Designing a minibinder against a Poribacteria phytanoyl-CoA dioxygenase family protein

Target sequence: MLQIPAFKRRSRMPTENLSETINPYVTQMREEGWCVLEDVIPADIVNSVREEVETSEADYNAFSKDNGRWERNVISFMPNFASHLANERLLAVIRELLGPQVRISQTEYKIRPPHYQLVRAYHSDFPYDLNQKWHITQPFPTAVIGITTLWMLTDFTTENGGTWIVPKSHVDLRNPRGKEDGIGDRNPLAGEMQAVGSAGSVLIMDSRIWHSNAENPSDGRRTAVVVRYAPWWLNLELFGVNTATIPGETYDKFPDDVKLLYEHRAEDREPALWV

Starting binder: MKKYEIDDDFAKILELPEEEQKEIIRNSESVEFGVKFGKYLKKNYGKDIEKMKKVFHEVFDLVKEELPKREQTKILSVLVLILGPEKIEELLKD

Predicted structure:
Amino acid sequence: MLQIPAFKRRSRMPTENLSETINPYVTQMREEGWCVLEDVIPADIVNSVREEVETSEADYNAFSKDNGRWERNVISFMPNFASHLANERLLAVIRELLGPQVRISQTEYKIRPPHYQLVRAYHSDFPYDLNQKWHITQPFPTAVIGITTLWMLTDFTTENGGTWIVPKSHVDLRNPRGKEDGIGDRNPLAGEMQAVGSAGSVLIMDSRIWHSNAENPSDGRRTAVVVRYAPWWLNLELFGVNTATIPGETYDKFPDDVKLLYEHRAEDREPALWV
Amino acid sequence: MKKYEIDDDFAKILELPEEEQKEIIRNSESVEFGVKFGKYLKKNYGKDIEKMKKVFHEVFDLVKEELPKREQTKILSVLVLILGPEKIEELLKD
């Protein structure tokens, strides 16, 4: 199926372009700073992808601390997951926001075990880290700077740890972690909600949105992969990236459209300044 | 050298001999320099792309000469944040 969807007239828009199909998601991204894109990983294979990610859990590294298990730089261990990173609908949303040339800066997984307790830890992914050290003042809120995606490999519900978000906070320049801003990153915030969706969906966030891990009081795991997409112009050190080189053998196994997203990290390449 | 507040002071940096400009570039934190440079370009040349392009290249050629690529790209990223990607693409166009 090339494209399609929605439509209201019998004149059909089987040739409706991809922009029209994704327009509601792009609109919600601009207005709210988040959306959930369903069926990015098909329902009939999502359990197999989840199992791949969960068995990679044995290669635990030092970044796992208070939030269950997570590890950075995991794409080399998850080839079946990797094949979905260039999903046509997902990239159409991302490219409408970041421009046509996007790159993946970070891939990590987070597995929230059953009965896991935590308090809020609100933050933004970018430019929050940039602004902690450098005072880049307004007026940057009109530019989408980066996109953080959270791939739901289990259902996300309010009962199992669906991510806390504050809609519209992507244009609020205050820092949840800054005491001088009067927000308080450890507390529930006004307007917060949990992002929910079925397994195979992707939560898409403007990197500026305030969000927090959520506890998992349920009896099951909540499994997610985090992938950050960056525009071509962004120096990836400014986006809190790991810059680990992807081994050539691993890179060569990626589908061609996924290779485009990782080309800057392939062994024997330097990041292109403006390509 | 002393740290400038950049509003009007970036123009004074541009009036310095080239070797002093290079010293400022070498001793500045790259993101901070990029913010000051980008704000200066926007304030003074925001409506005159040809003059902006001239000043951009006069300064950025020194940046390329004095700093490693990863610091150069930090400065460029900040310029895109301030001026927008379309403006920077135009400045780089030949």
């Amino acid at each position: 199926m090339l494209q399609i969807p929605a439509f209201k007239r019998r004149s059909r828009m089987p040739t409706e372009n991809l922009s029209e199909t994704i327009n509601p998601y792009v609109t919600q991204m601009r207005e709210e700073g988040w959306c959930v894109l369903e069926d990015v990983i098909p329902a009939d294979i999502v359990n197999s992808v989840r199992e791949e990610v969960e068995t990679s859990e044995a290669d635990y590294n030092a970044f796992s601390k208070d939030n269950g298990r997570w590890e950075r730089n995991v794409i080399s261990f998850m080839p079946n997951f990797a094949s979905h990173l260039a999903n046509e609908r997902l990239l159409a949303v991302i490219r409408e926001l970041l421009g046509p040339q996007v790159r993946i800066s970070q891939t990590e997984y987070k597995i929230r075990p059953p009965h896991y307790q935590l308090v809020r830890a609100y933050h933004s992914d970018f430019p929050y880290d940039l602004n902690q050290k450098w005072h880049i003042t307004q007026p940057f809120p009109t530019a989408v700077i980066g996109i953080t995606t959270l791939w739901m490999l289990t259902d996300f519900t309010t009962e199992n740890g669906g991510t806390w978000i504050v809609p519209k906070s992507h244009v609020d320049l205050r820092n949840p972690r800054g005491k001088e801003d009067g927000i308080g990153d450890r507390n529930p915030l006004a307007g917060e909600m949990q992002a929910v969706g079925s397994a195979g969906s992707v939560l898409i966030m403007d990197s500026r949105i305030w969000h927090s891990n959520a506890e998992n009081p349920s009896d099951g795991r909540r499994t997610a992969v985090v992938v950050r997409y960056a525009p071509w112009w962004l120096n990836l050190e400014l986006f809190g990236v790991n810059t680990a080189t992807i081994p050539g053998e691993t890179y060569d196994k990626f589908p061609d459209d996924v290779k485009l997203l990782y080309e800057h990290r392939a062994e024997d390449r330097e990041p292109a300044l403006w390509v | 050298m002393k740290k400038y507040e950049i509003d009007d002071d970036f123009a004074k940096i541009l009036e310095l001999p080239e070797e002093e400009q290079k010293e400022i570039i070498r001793n500045s934190e790259s993101v901070e320099f990029g913010v000051k440079f980008g704000k200066y370009l926007k304030k003074n040349y925001g409506k005159d792309i040809e003059k902006m392009k001239k000043v951009f290249h006069e300064v950025f050629d020194l940046v390329k000469e004095e700093l490693p690529k990863r610091e150069q790209t930090k400065i460029l990223s900040v310029l895109v944040l301030i001026l927008g990607p379309e403006k920077i693409e135009e400045l780089l166009k030949d």

All structures and binding outcomes here are computed predictions, not measurements.

1. Q: In helix 5 of the starting binder, our first parent, Thr73 hydrogen-bonds to target Asn235, Leu76 has no steady partner, and Leu81 nestles against target Phe140, Ile145 and Trp233. Is combining T73Q, L76K and L81E a good or bad idea for binding?

A: Bad idea: predicted binding drops sharply, and the parent stays. No reliable complex emerges. Putting glutamate against a hydrophobic patch is a plausible cause, though the mutations cannot be judged separately.

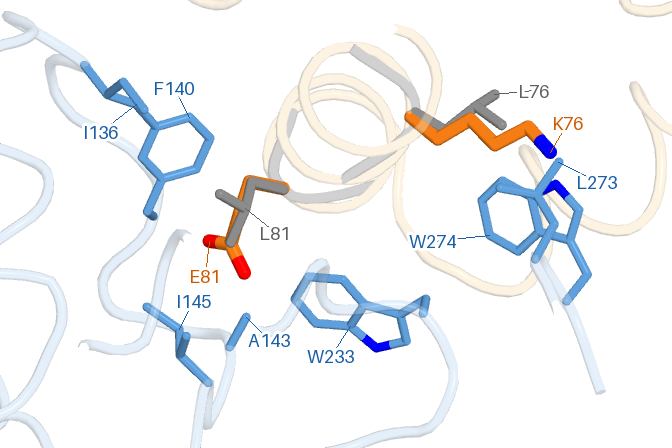
L81E and L76K overlaid on the parent's pose, with old side chains gray, new ones orange, and target residues, including Phe140, Ile145 and Trp233, blue. Throughout, dashed lines are the polar contacts of just the one model drawn; the text follows the consensus of the predictions, so the two can differ.

2. Q: Binder Glu89, in helix 6, makes no lasting target contact. Which bin does E89I belong in: stronger binder, weaker binder or no change?

A: Essentially no predicted change, so the parent is kept. Ile89 reaches target Trp232, while binder Ser77 loses touch with target Leu234. The gain and loss may cancel.

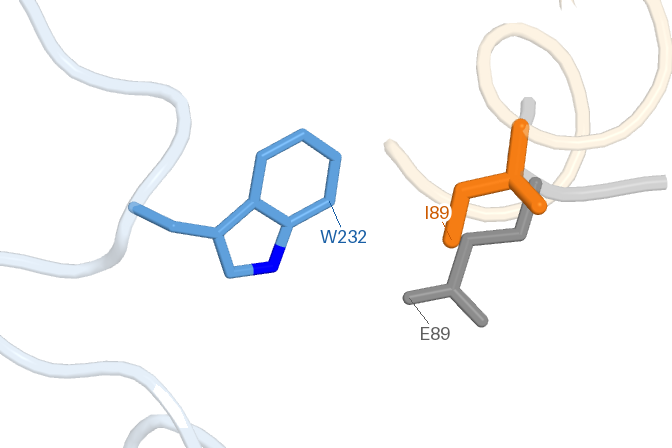
E89I beside target Trp232.

3. Q: Binder Ile82, in helix 5, just grazes target Phe140. True or false: I82V would outperform the parent.

A: False; they are predicted to roughly tie, and Ile82 stays. The shorter valine has no steady target contact, suggesting that the glancing touch contributes little.

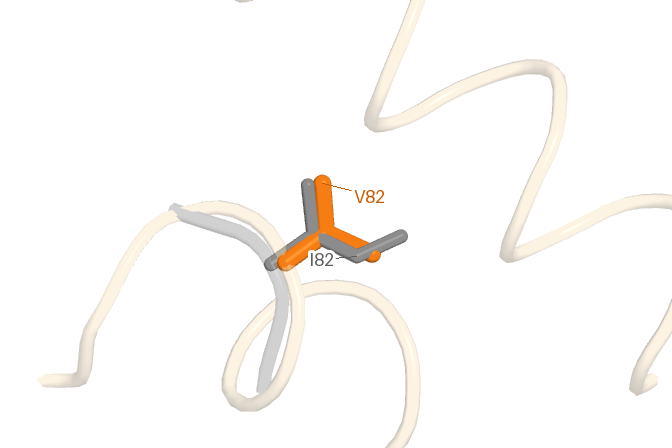
I82V, with the parent overlaid on the new pose and no target residue close enough to show.

4. Q: Binder Glu50 and Lys64, in helix 4, lack steady target contacts, while Thr73 bonds to target Asn235 and touches Leu273. How do E50K, K64L and T73S together affect binding strength?

A: Predicted strength increases, and this variant becomes the parent. Leu64 meets target Leu2 and Ile4, and binder Phe60 also reaches Ile4. Ser73 keeps the Asn235 hydrogen bond and adds one to the backbone of target Leu273. Lys50 stays unengaged, and some packing against target Leu234 and Glu237 is lost. The new hydrophobic contacts, the smaller serine's fit, or both could explain the gain.

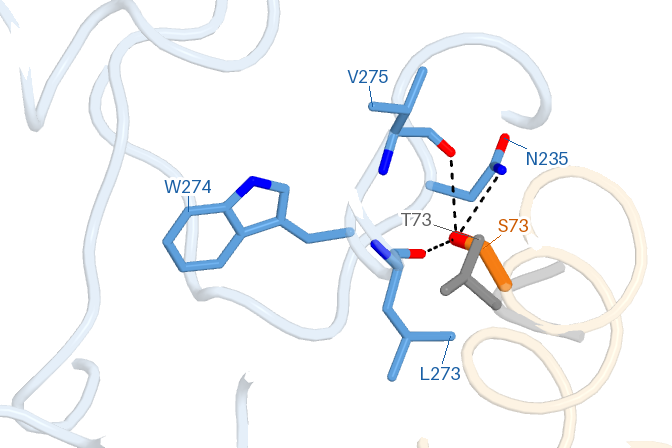
T73S near target Asn235 and Leu273, with the parent overlaid on the new pose.

5. Q: Binder Val80, in helix 5, rests against target Trp233. Does V80D improve recognition of the target?

A: No, predicted recognition worsens greatly, and Val80 stays. The variant cannot be placed with confidence. Aspartate probably pays heavily for shedding water beside an aromatic ring that offers no countercharge.

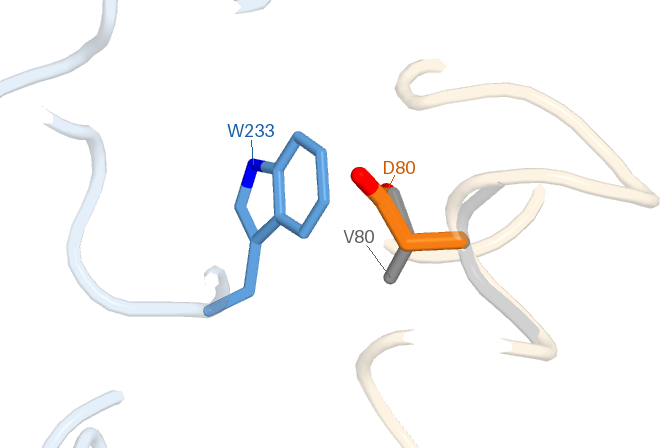
V80D overlaid on the parent's pose beside target Trp233.

6. Q: Binder Leu64 touches target Leu2 and Ile4, binder Val80 touches target Trp233, and Glu86 in binder helix 6 has no steady partner. L64I, V80A and E86W: good idea or bad?

A: Bad idea; modelled binding drops, and the parent stands. Ile64 retains only Leu2, Ala80 still meets Trp233, and Trp86 finds no partner. Binder Phe60 and Leu76 lose target Ile4 and Trp232 respectively, although binder Ser77 and Pro85 gain contacts. Poorer hydrophobic packing may be responsible, but no single mutation can be blamed.

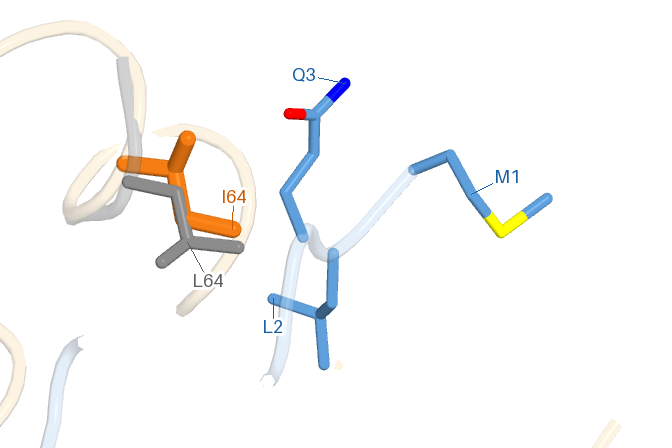
L64I near target Met1, Leu2 and Gln3, with the parent overlaid on the new pose.

7. Q: Asp94, in the binder's terminal loop, has no regular contact with the target. Sort D94E as stronger, weaker or unchanged.

A: About unchanged in the prediction, so it is not adopted. Glu94 keeps the charge and likewise stays off the interface. Binder Leu64 loses target Leu2 at little apparent cost.

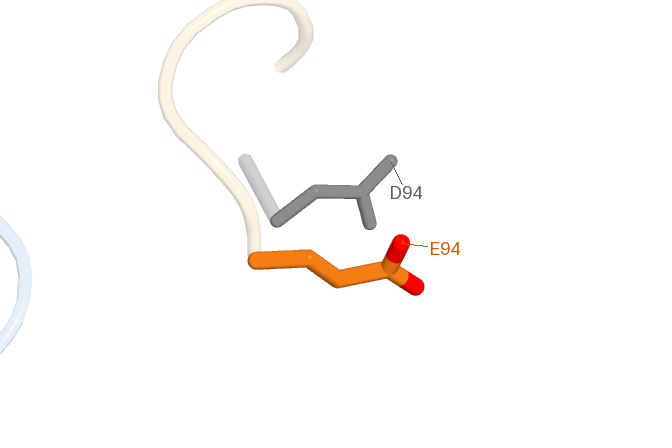
D94E, with no target residue near enough to draw.

8. Q: Binder Phe60 (helix 4) touches target Ile4, binder Arg70 (helix 5) forms a salt bridge with target Glu237, and binder Leu92 (helix 6) lies against target Ile4, Phe7 and Trp232. True or false: F60L, R70K and L92Q together would outperform the parent.

A: False; the variant is predicted to fall far short and is discarded. It has no dependable bound pose. Lost hydrophobic packing or an altered salt bridge could each contribute.

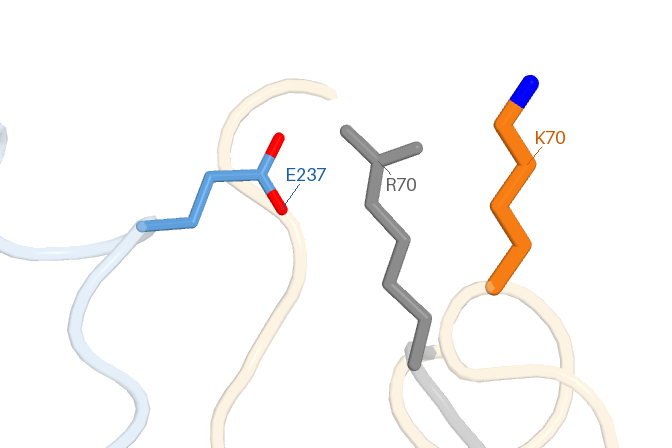
R70K overlaid on the parent's pose near target Glu237.

9. Q: Binder Glu65 (helix 4) and Gly84 (a loop) have no steady partners, while Ser73 hydrogen-bonds to target Asn235 and Leu273. Identify the combined impact of E65L, S73E and G84E.

A: Computed binding strength decreases, and the parent remains. Leu65 is unengaged. Glu73 gains a salt bridge to target Arg103 but loses the Leu273 backbone bond. Glu84 touches target Pro141 and bonds to the Thr142 backbone. These added contacts may not repay the cost of partly burying charges or replacing a flexible glycine.

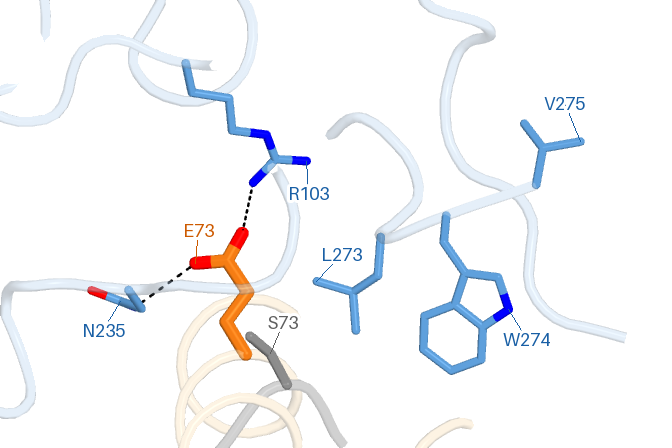
S73E among target Arg103, Asn235 and Leu273.

10. Q: Binder Pro85, at the start of helix 6, touches target Ala143. Does P85I confer improved recognition?

A: Yes, predicted recognition improves greatly, making this the parent. Ile85 fits against target Thr142, Trp232 and Trp233, and its backbone hydrogen-bonds to Thr142. Binder Leu81 gains target Phe140, while binder Phe60 loses target Ile4. Isoleucine probably covers the tryptophans better, and removing proline's ring frees a backbone amide, which may enable the hydrogen bond.

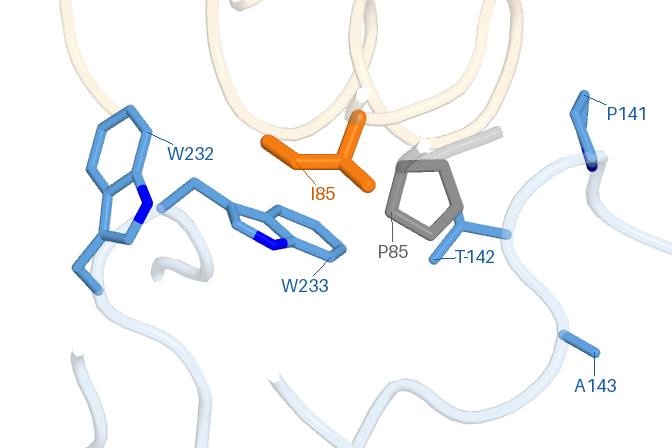
P85I with target Thr142, Ala143, Trp232 and Trp233.

11. Q: Binder Val31, in helix 3, leans on target Trp134. Is V31N a good or bad idea?

A: Bad idea; expected affinity falls, so Val31 stays. Asn31 only brushes target Trp134 and Leu238. Binder Lys39 and Ile85 lose their hydrogen bonds to target His135 and Thr142, though binder Ser77 gains target Leu234. A polar amide likely suits the tryptophan less well, letting the binder shift.

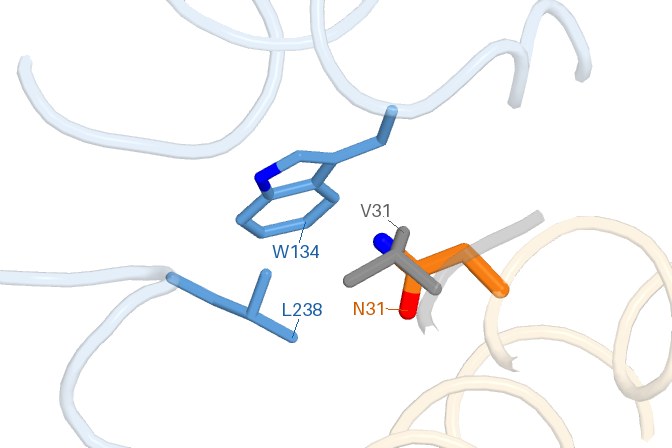
V31N near target Trp134 and Leu238.

12. Q: Binder His57 (helix 4) and Leu79 (helix 5) lack steady target contacts, while Arg70 now lies against target Val275 as well as pairing with Glu237. Do H57R, R70K and L79V together give a stronger binder, a weaker one or no change?

A: A much weaker one, by prediction, and the parent is retained. No convincing complex forms. The cause could lie at the salt bridge or in the binder's own folding.

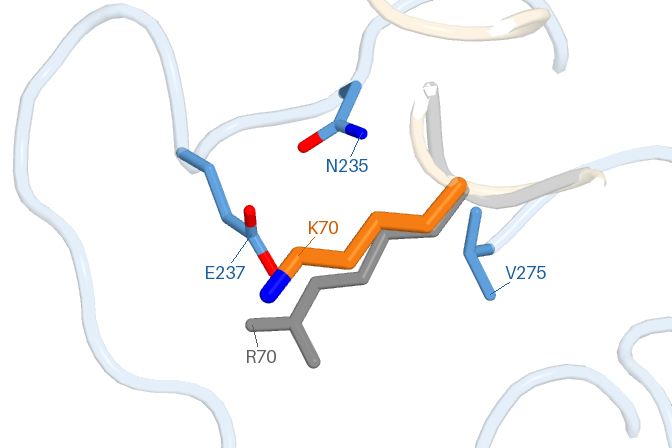
R70K overlaid on the parent's pose near target Asn235, Glu237 and Val275.

13. Q: Binder Val31 meets target Trp134, binder His57 has no steady partner, and binder Arg70 engages target Glu237 and Val275. True or false: combining V31N, H57R and R70K would beat the parent.

A: False; predicted binding is far worse, and the variant is dropped. Its placement is uncertain. V31N alone costs less, which implicates H57R, R70K or both.

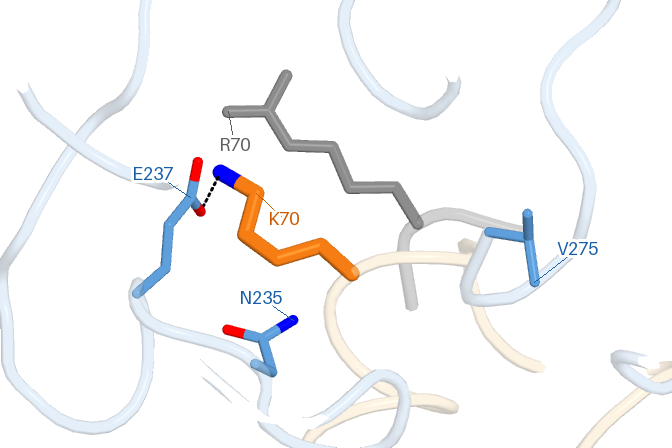
R70K with target Asn235, Glu237 and Val275.

14. Q: Binder Val78, in helix 5, sits against target Ile136. What does V78F do to binding strength?

A: Predicted strength decreases steeply, so Val78 stays. Phe78 keeps Ile136 and reaches target Leu238, and binder Lys74 and Ser77 add contacts, but binder Ile85 loses its packing against target Thr142. The bulky ring may disturb the fit, though the contacts do not explain so large a loss.

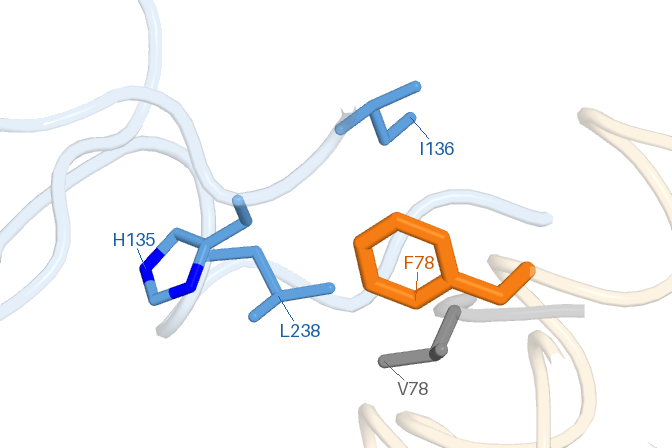
V78F beside target His135, Ile136 and Leu238.

15. Q: Binder Arg70 lies along target Glu237 and Val275, forming a salt bridge with the glutamate. Does R70K alone improve recognition?

A: No, modelled recognition worsens severely, and Arg70 stays. No trustworthy pose remains. Lysine keeps the charge, so arginine's reach and broad, hydrogen-bonding guanidinium group probably matter. This mutation could account for trials 8, 12 and 13, without showing that its companions there are harmless.

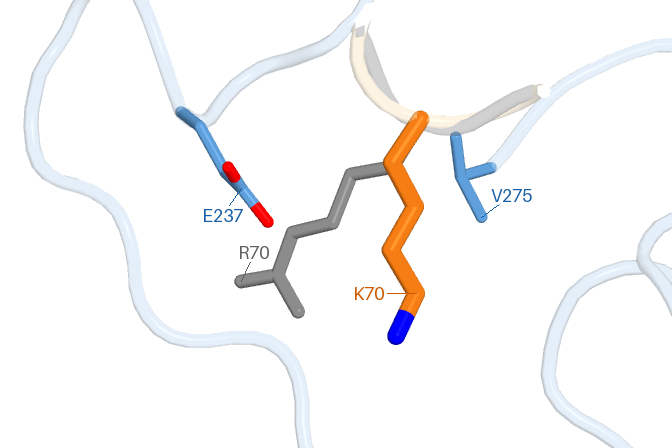
R70K overlaid on the parent's pose beside target Glu237 and Val275.

The best design comes from trial 10 and carries E50K, K64L, T73S and P85I. It has a confidently modelled interface and is predicted to bind far better than the start.

Final binder: MKKYEIDDDFAKILELPEEEQKEIIRNSESVEFGVKFGKYLKKNYGKDIKKMKKVFHEVFDLVLEELPKREQSKILSVLVLILGIEKIEELLKD

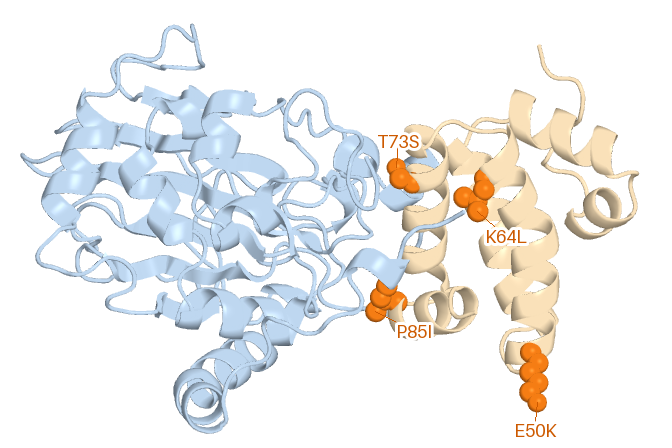
The final complex, with the target pale blue, the binder pale orange and the mutated side chains as orange spheres.

The predictions favor a binder that covers this target's hydrophobic loops with aliphatic side chains. Binder Val31 meets target Trp134, binder Val35 and Val78 meet target Ile136, and binder Leu76, Val80, Leu81 and Ile85 cover the surface around target Phe140, Trp232 and Trp233. Isoleucine at 85 is the clearest single gain.

They also favor precise polar partners along binder helix 5: Arg70 and Lys74 for target Glu237, and the small hydroxyls of Ser73 and Ser77 for target Asn235 and nearby backbone. Ser73 and Leu64 are supported only as part of a combined change, and positions 35, 74 and 77 only by their contacts.

The predictions disfavor lysine at binder position 70, aspartate at 80, phenylalanine at 78 and asparagine at 31, and, less certainly, glutamate at 73, 81 or 84. Neither keeping a charge nor adding contacts is enough to preserve predicted binding.